Client: My target is a MerR family transcriptional regulator from Alphaproteobacteria.

Target sequence: MGDECAIGEVARRTGLKVPTIRYYEQIGLLPPLPRSEGNRRCYRDSDIRRLVFVRHARELGFEVDAIRTLLELQDQPEDSCREIDALVGEHIEAVDSKIQRLVALRGELQHILACCKGGRVAECRVIESMCNCEAQPKLKRFVRDTAQRH

Starting minibinder: GSSSLRERFRELRDSIIEALESGRMTIREAIRAISSFLNDVAADPDVTEEDVEELVEGLMDLVDELAENFDVDEDDLNRLRRLQGRAVDILDNV

The two are predicted to dock like this:
Amino acid sequence: MGDECAIGEVARRTGLKVPTIRYYEQIGLLPPLPRSEGNRRCYRDSDIRRLVFVRHARELGFEVDAIRTLLELQDQPEDSCREIDALVGEHIEAVDSKIQRLVALRGELQHILACCKGGRVAECRVIESMCNCEAQPKLKRFVRDTAQRH
Amino acid sequence: GSSSLRERFRELRDSIIEALESGRMTIREAIRAISSFLNDVAADPDVTEEDVEELVEGLMDLVDELAENFDVDEDDLNRLRRLQGRAVDILDNV
Repeated sequence: MGDECAIGEVARRTGLKVPTIRYYEQIGLLPPLPRSEGNRRCYRDSDIRRLVFVRHARELGFEVDAIRTLLELQDQPEDSCREIDALVGEHIEAVDSKIQRLVALRGELQHILACCKGGRVAECRVIESMCNCEAQPKLKRFVRDTAQRH
Repeated sequence: GSSSLRERFRELRDSIIEALESGRMTIREAIRAISSFLNDVAADPDVTEEDVEELVEGLMDLVDELAENFDVDEDDLNRLRRLQGRAVDILDNV
């Protein structure tokens, strides 16, 4: 009951910042919280466990809407795991797509390095490409496309 | 630094409130203005963690004020909440 009710202690225990915890509460990821005599939020161990789950899901790249669905499904333990499996499957596909883009980026960088045969910086095509606006069109397009998609 | 982002947000908030009160702006236009502001913050290499923490709290207060004082439907409230989430994402990546 004591210090475990305070949002500052919750932040320390969950690794979340206080504004992040307040946001998750506001959008309904926590059930209604009891209040202390000073009208401060009282966080229970179950609330802390939910916040840790949310943090881990965010670290895995889940968006808040998917996390809400995962939490709602978790709250209905008699329901089929089919919807959970579908959400995780969709997320795996998104992760695979990001991996493919990163592999392509690595390949482009490896190609640029292969063109630079260990000469001086003034003669290095990697540096020349980065300094000149006439850098290889393929590299410029890749960087532009990646920035726009995020 | 922090006073610069704080002042920029205050100017945005005051502009939005005035425009909504006078009927010169819709809630959807306010959402777009906030979205554009967050894009600028996300691209700003000079913002600090403290700056963004204050922004997140200020945006939460602004969304509460909009929902309380203007006729914000469920879809637009959801859009505003997603903007709050974007600010939280910026905070987590500073």

Consultant: Every structure and effect we discuss is a computed prediction, not a measurement.

Client: Tell me whether swapping E49->G, Q84->L and D89->E in the binder affects binding.

Consultant: It seems to: predicted binding weakens. G49 loses the salt bridge to the target's K17. L84 still touches target Y23 but cannot hydrogen-bond to Q26, while E89 keeps the bridge to target R58. The starting design remains the template, our best so far.

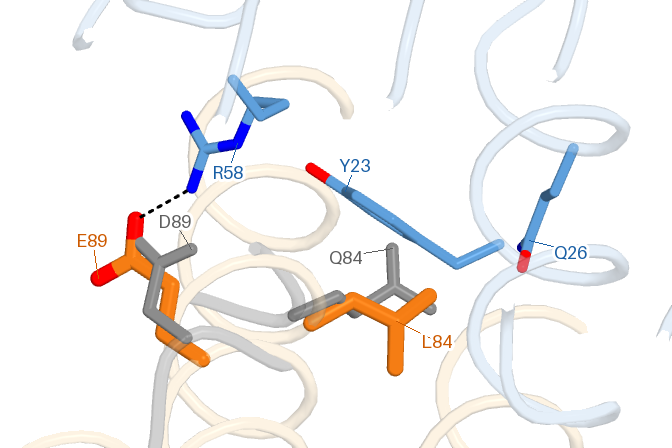
Q84->L and D89->E beside target Y23, Q26 and R58, with old side chains gray, new ones orange and target residues blue. Dashes in these pictures mark polar contacts in a single prediction; the text goes by what most predictions agree on, which may be fewer bonds.

Client: Can I order E53->D, E57->K and D92->I without losing binding?

Consultant: No, predicted binding drops sharply, and no reliable complex emerges. E53 and E57 rest on the target's P19, and E57 pairs with its R22, so lysine there may repel that arginine.

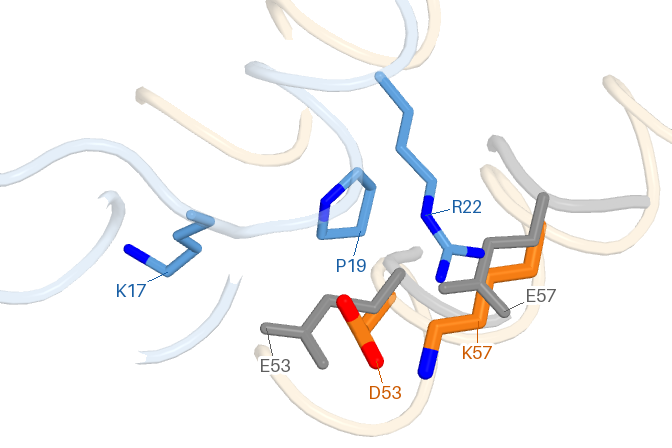
E57->K and E53->D near target K17, P19 and R22.

Client: Say we engineer in M60->I, D64->S and R81->H. Gain, loss or no real change?

Consultant: A predicted gain, making this mutant the template. I60 keeps methionine's contact with target R22, adding packing on Y23 and a backbone hydrogen bond to Q26. S64 preserves its predecessor's bond to Q26. H81 trades arginine's bonds to Y23 and Q26 for contact with target I27, and binder D61 gains a salt bridge to R22. The added nonpolar packing may help, though no swap is isolated.

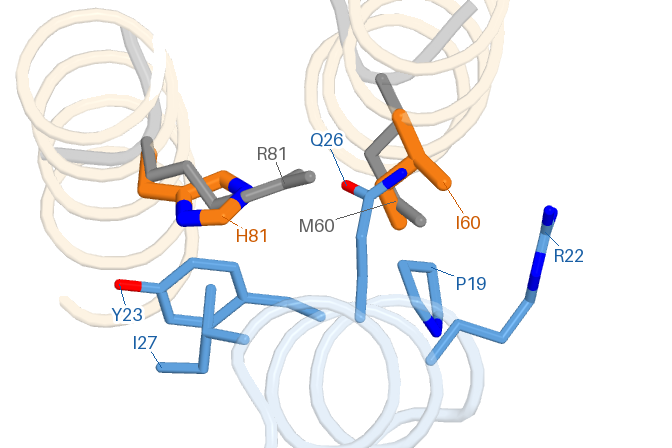
M60->I and R81->H with target P19, R22, Y23, Q26 and I27.

Client: With E53->Y, I60->F and L91->I, is the complex more or less stable?

Consultant: Much less stable in the prediction, with the binder's placement uncertain. I60 fits against the target's R22 and Y23, and E53 against its K17 and P19; aromatic rings may be too bulky there.

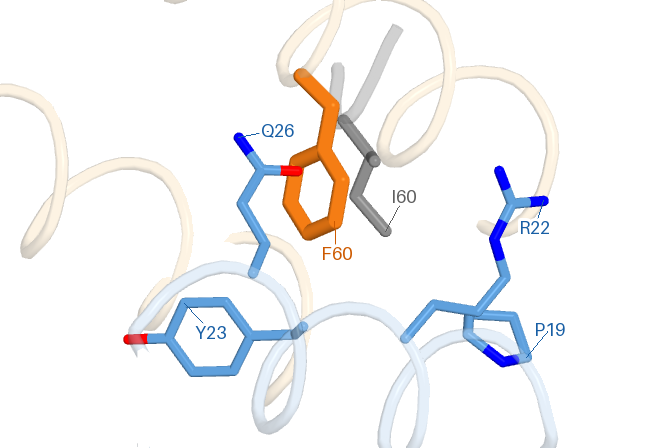
I60->F with target P19, R22, Y23 and Q26.

Client: Do V56->T, V88->I and L91->A make the binder less sticky?

Consultant: Yes, far less, as modelled. T56 still meets target P19, but brings a hydroxyl to a nonpolar ring, which I88 now also reaches. A91 loses touch with target K17, and binder D89 loses its bridge to target R58. A new bridge from binder E53 to K17 apparently cannot compensate.

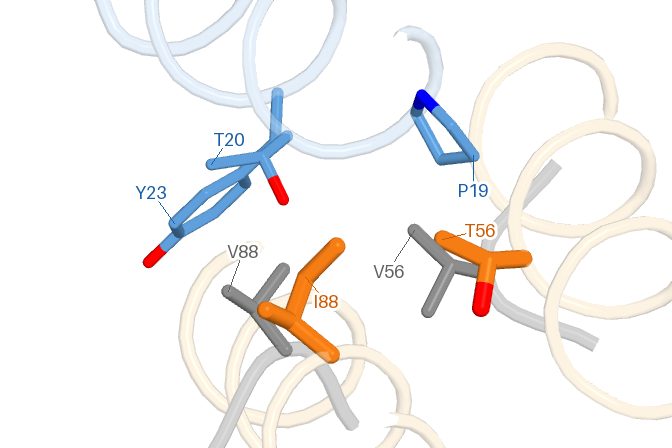
V88->I and V56->T beside target P19, T20 and Y23.

Client: Gain, loss or no change from I60->M, V63->I and Q84->M?

Consultant: A large predicted loss. Both methionines touch target Y23, but the hydrogen bonds their positions make to Q26 disappear, and I63 has no steady partner. The binder shifts, gaining contacts along helix 4 while parting its D61 from target R22 and its V88 from Y23.

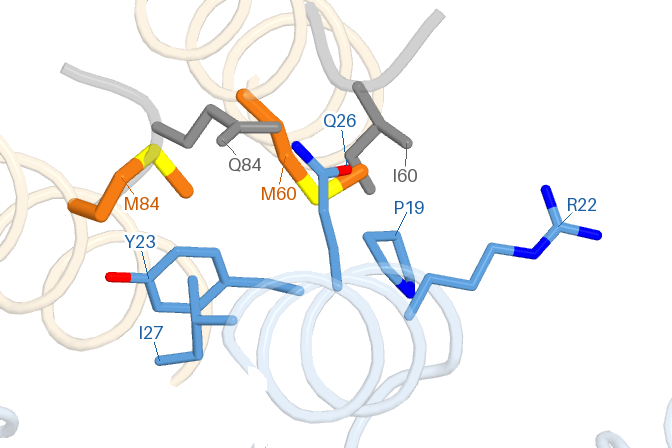
I60->M and Q84->M near target R22, Y23 and Q26.

Client: Do G85->V, V88->Y and D92->L affect binding?

Consultant: They seem to: computed binding weakens greatly, leaving no trustworthy arrangement. In the template, G85 grazes the target's Y23, and V88 lies against its T20 and Y23. Larger side chains could push helix 4 away.

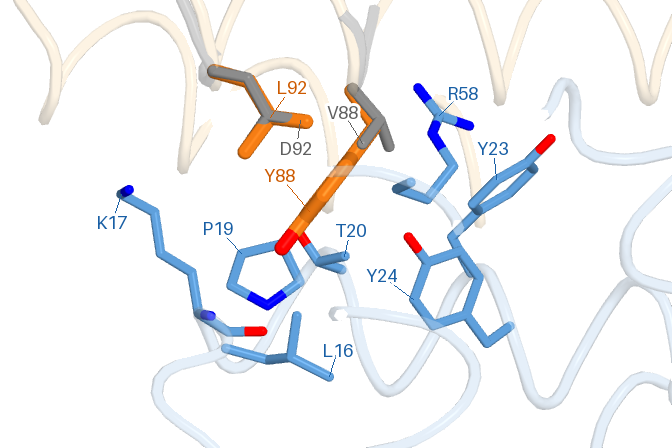
V88->Y and D92->L overlaid on the template's pose, near target T20, Y23 and R58.

Client: Can I safely order E57->P, V88->I and D92->R?

Consultant: No, expect much weaker binding; the model cannot place this mutant confidently. Proline removes the charge that pairs with target R22 and probably disrupts helix 3. R92 may also bring positive charge near target R58.

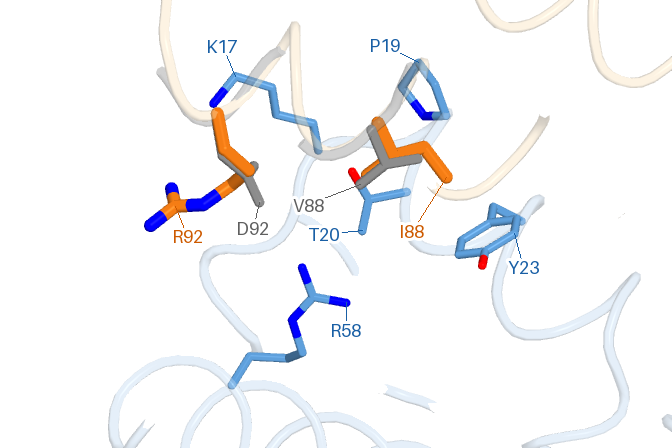
V88->I and D92->R overlaid on the template's pose, near target K17, T20, Y23 and R58.

Client: Suppose we introduce I60->L, S64->D and Q84->E. Gain, loss or neither?

Consultant: No real change is predicted, so the template stays. L60 reproduces isoleucine's contacts with target R22, Y23 and Q26, and D64 bonds to Q26 as serine does. E84 stays on Y23 but loses its Q26 bond, which suggests that bond is dispensable.

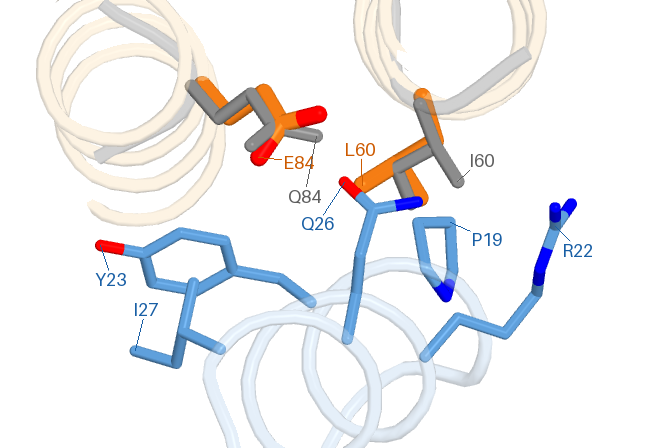
I60->L and Q84->E beside target R22, Y23 and Q26.

Client: Would V56->I, I60->T and L91->F make the complex more or less stable?

Consultant: Far less stable, by prediction, with no dependable structure. Threonine offers the target's R22 and Y23 less nonpolar surface, while the bigger I56 and F91 might crowd its P19 and K17.

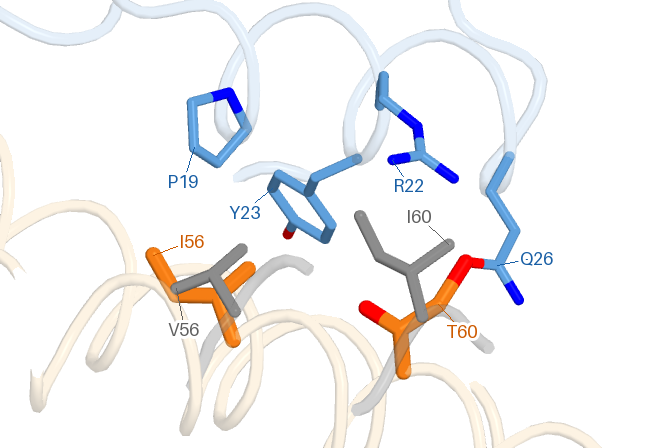
I60->T and V56->I with target P19, R22, Y23 and Q26.

Client: With H81->K, Q84->F and L91->D, does the binder become less sticky?

Consultant: Yes, predicted binding falls steeply, and the docking is unclear. The original residues touch the target's I27, Y23 and K17, respectively. All three contacts are at risk, so I can't single out a cause.

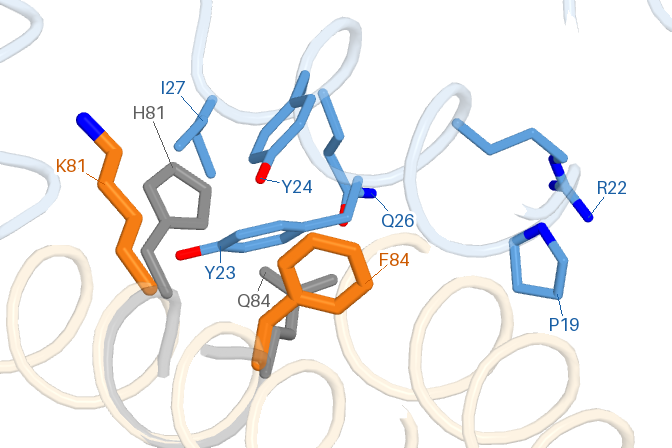
H81->K and Q84->F overlaid on the template's pose, near target Y23, Q26 and I27.

Client: Gain, loss or no change from E57->L, Q84->L and L91->Q?

Consultant: A computed gain, and this becomes the template. L57 gives up the salt bridge to target R22 but still lies against it and P19. L84 trades a hydrogen bond to target Q26 for packing, and keeps Y23. Q91 retains contact with target K17, adding a backbone hydrogen bond there and a hydrogen bond to T20, while binder D92 gains a bridge to K17. These polar links may outweigh those lost. Q84->L also appears in the first, weaker mutant, so it guarantees no gain.

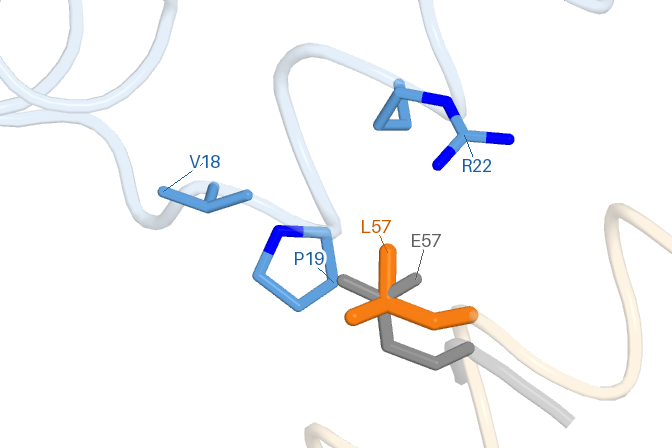
E57->L beside target V18, P19 and R22.

Client: Tell me whether E53->I, L57->F and V63->A affect binding.

Consultant: Apparently so: modelled binding is far weaker, without a convincing fit. E53 and L57 both touch target P19, where a branched residue and a large ring may fit poorly. V63 only brushes target Q26.

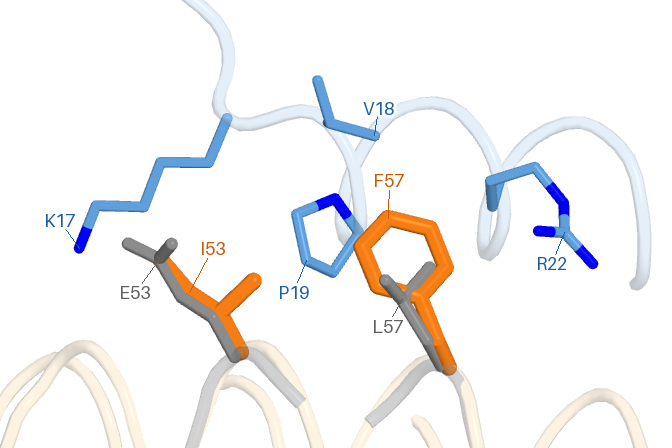
L57->F and E53->I overlaid on the template's pose, near target K17, V18, P19 and R22.

Client: Can I order G1->S, D71->G and D76->E without worry?

Consultant: Yes, binding is expected to hold steady. None of these positions has a lasting target contact before or after, though binder S64 loses its bond to target Q26. The template is unchanged.

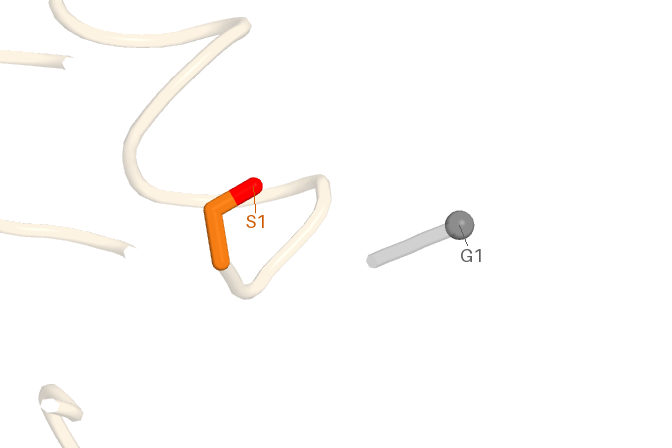
G1->S, with the old binder overlaid on the new pose and no target residue close enough to draw.

Client: Say we build in E49->Q, V56->D and V88->G. Gain, loss or neither?

Consultant: A heavy predicted loss, with no credible complex. Q49 lacks the charge to bridge to target K17, D56 would put charge against its nonpolar P19, and G88 has no side chain to offer its Y23.

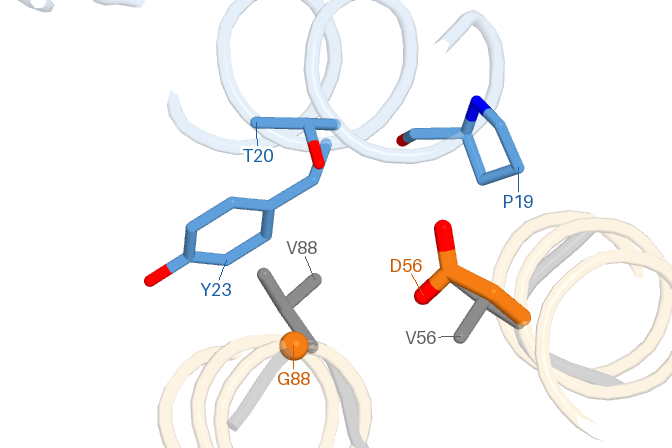
V88->G and V56->D overlaid on the template's pose, near target P19, T20 and Y23.

Client: Is the complex more or less stable with D14->N, Q91->D and N93->A?

Consultant: Less stable, as computed. D91 replaces glutamine's hydrogen bonds to target K17 and T20 with a salt bridge to K17, while binder D92 loses its own. The other swaps make no steady target contact, so position 91 is the likeliest cause.

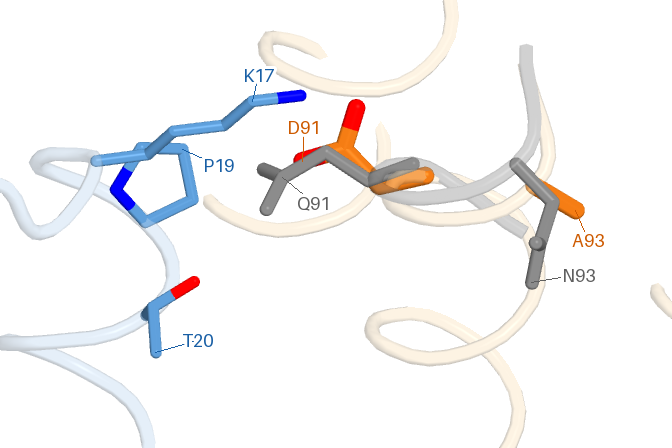
Q91->D and N93->A with target K17, P19 and T20.

Client: Is a mutant with E53->W, V88->Y and Q91->E less sticky?

Consultant: Yes, much less in the model, which leaves its position unresolved. The large rings may crowd the target's P19 and Y23, and glutamate lacks the amide that may support Q91's bonds to target K17 and T20.

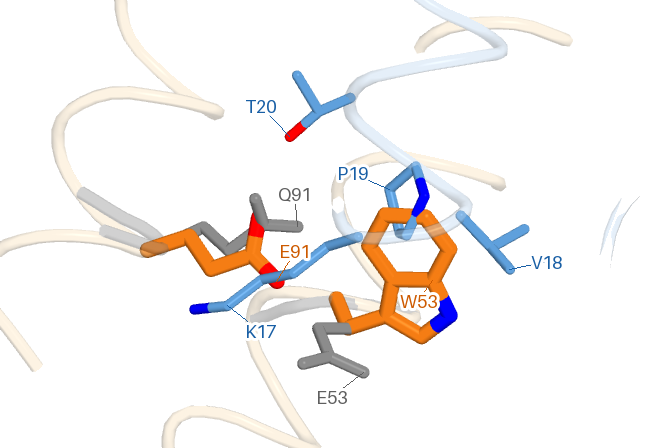
Q91->E and E53->W overlaid on the template's pose, near target K17, V18, P19 and T20.

Client: Which design comes out best?

Consultant: The one carrying M60->I, D64->S and R81->H, plus E57->L, Q84->L and L91->Q. It is predicted to bind far better than the start, with a confidently modelled interface.

Final sequence: GSSSLRERFRELRDSIIEALESGRMTIREAIRAISSFLNDVAADPDVTEEDVEELVLGLIDLVSELAENFDVDEDDLNRLHRLLGRAVDIQDNV

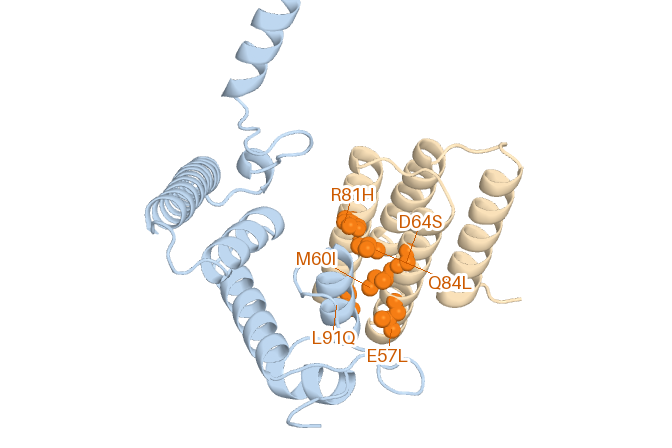
The final complex, target pale blue and binder pale orange, with side chains changed from the start as orange spheres.

Client: What does this target want from a binder?

Consultant: The predictions favor moderately sized nonpolar side chains on helices 3 and 4: V56 and L57 against the target's P19, isoleucine or leucine at 60 against its R22 and Y23, and L84 and V88 on its Y23. Binder E53 also touches P19, and H81 meets target I27.

Around that patch they favor polar partners: E49 and D92 for target K17, Q91 for its K17 and T20, D61 for its R22, and serine or aspartate at 64 for its Q26.

They disfavor mutants with aromatic rings at binder positions 53, 57, 60 or 88, polar residues at 56, lysine or proline at 57, or acids at 91. Since these swaps come in groups, each individual preference remains an inference.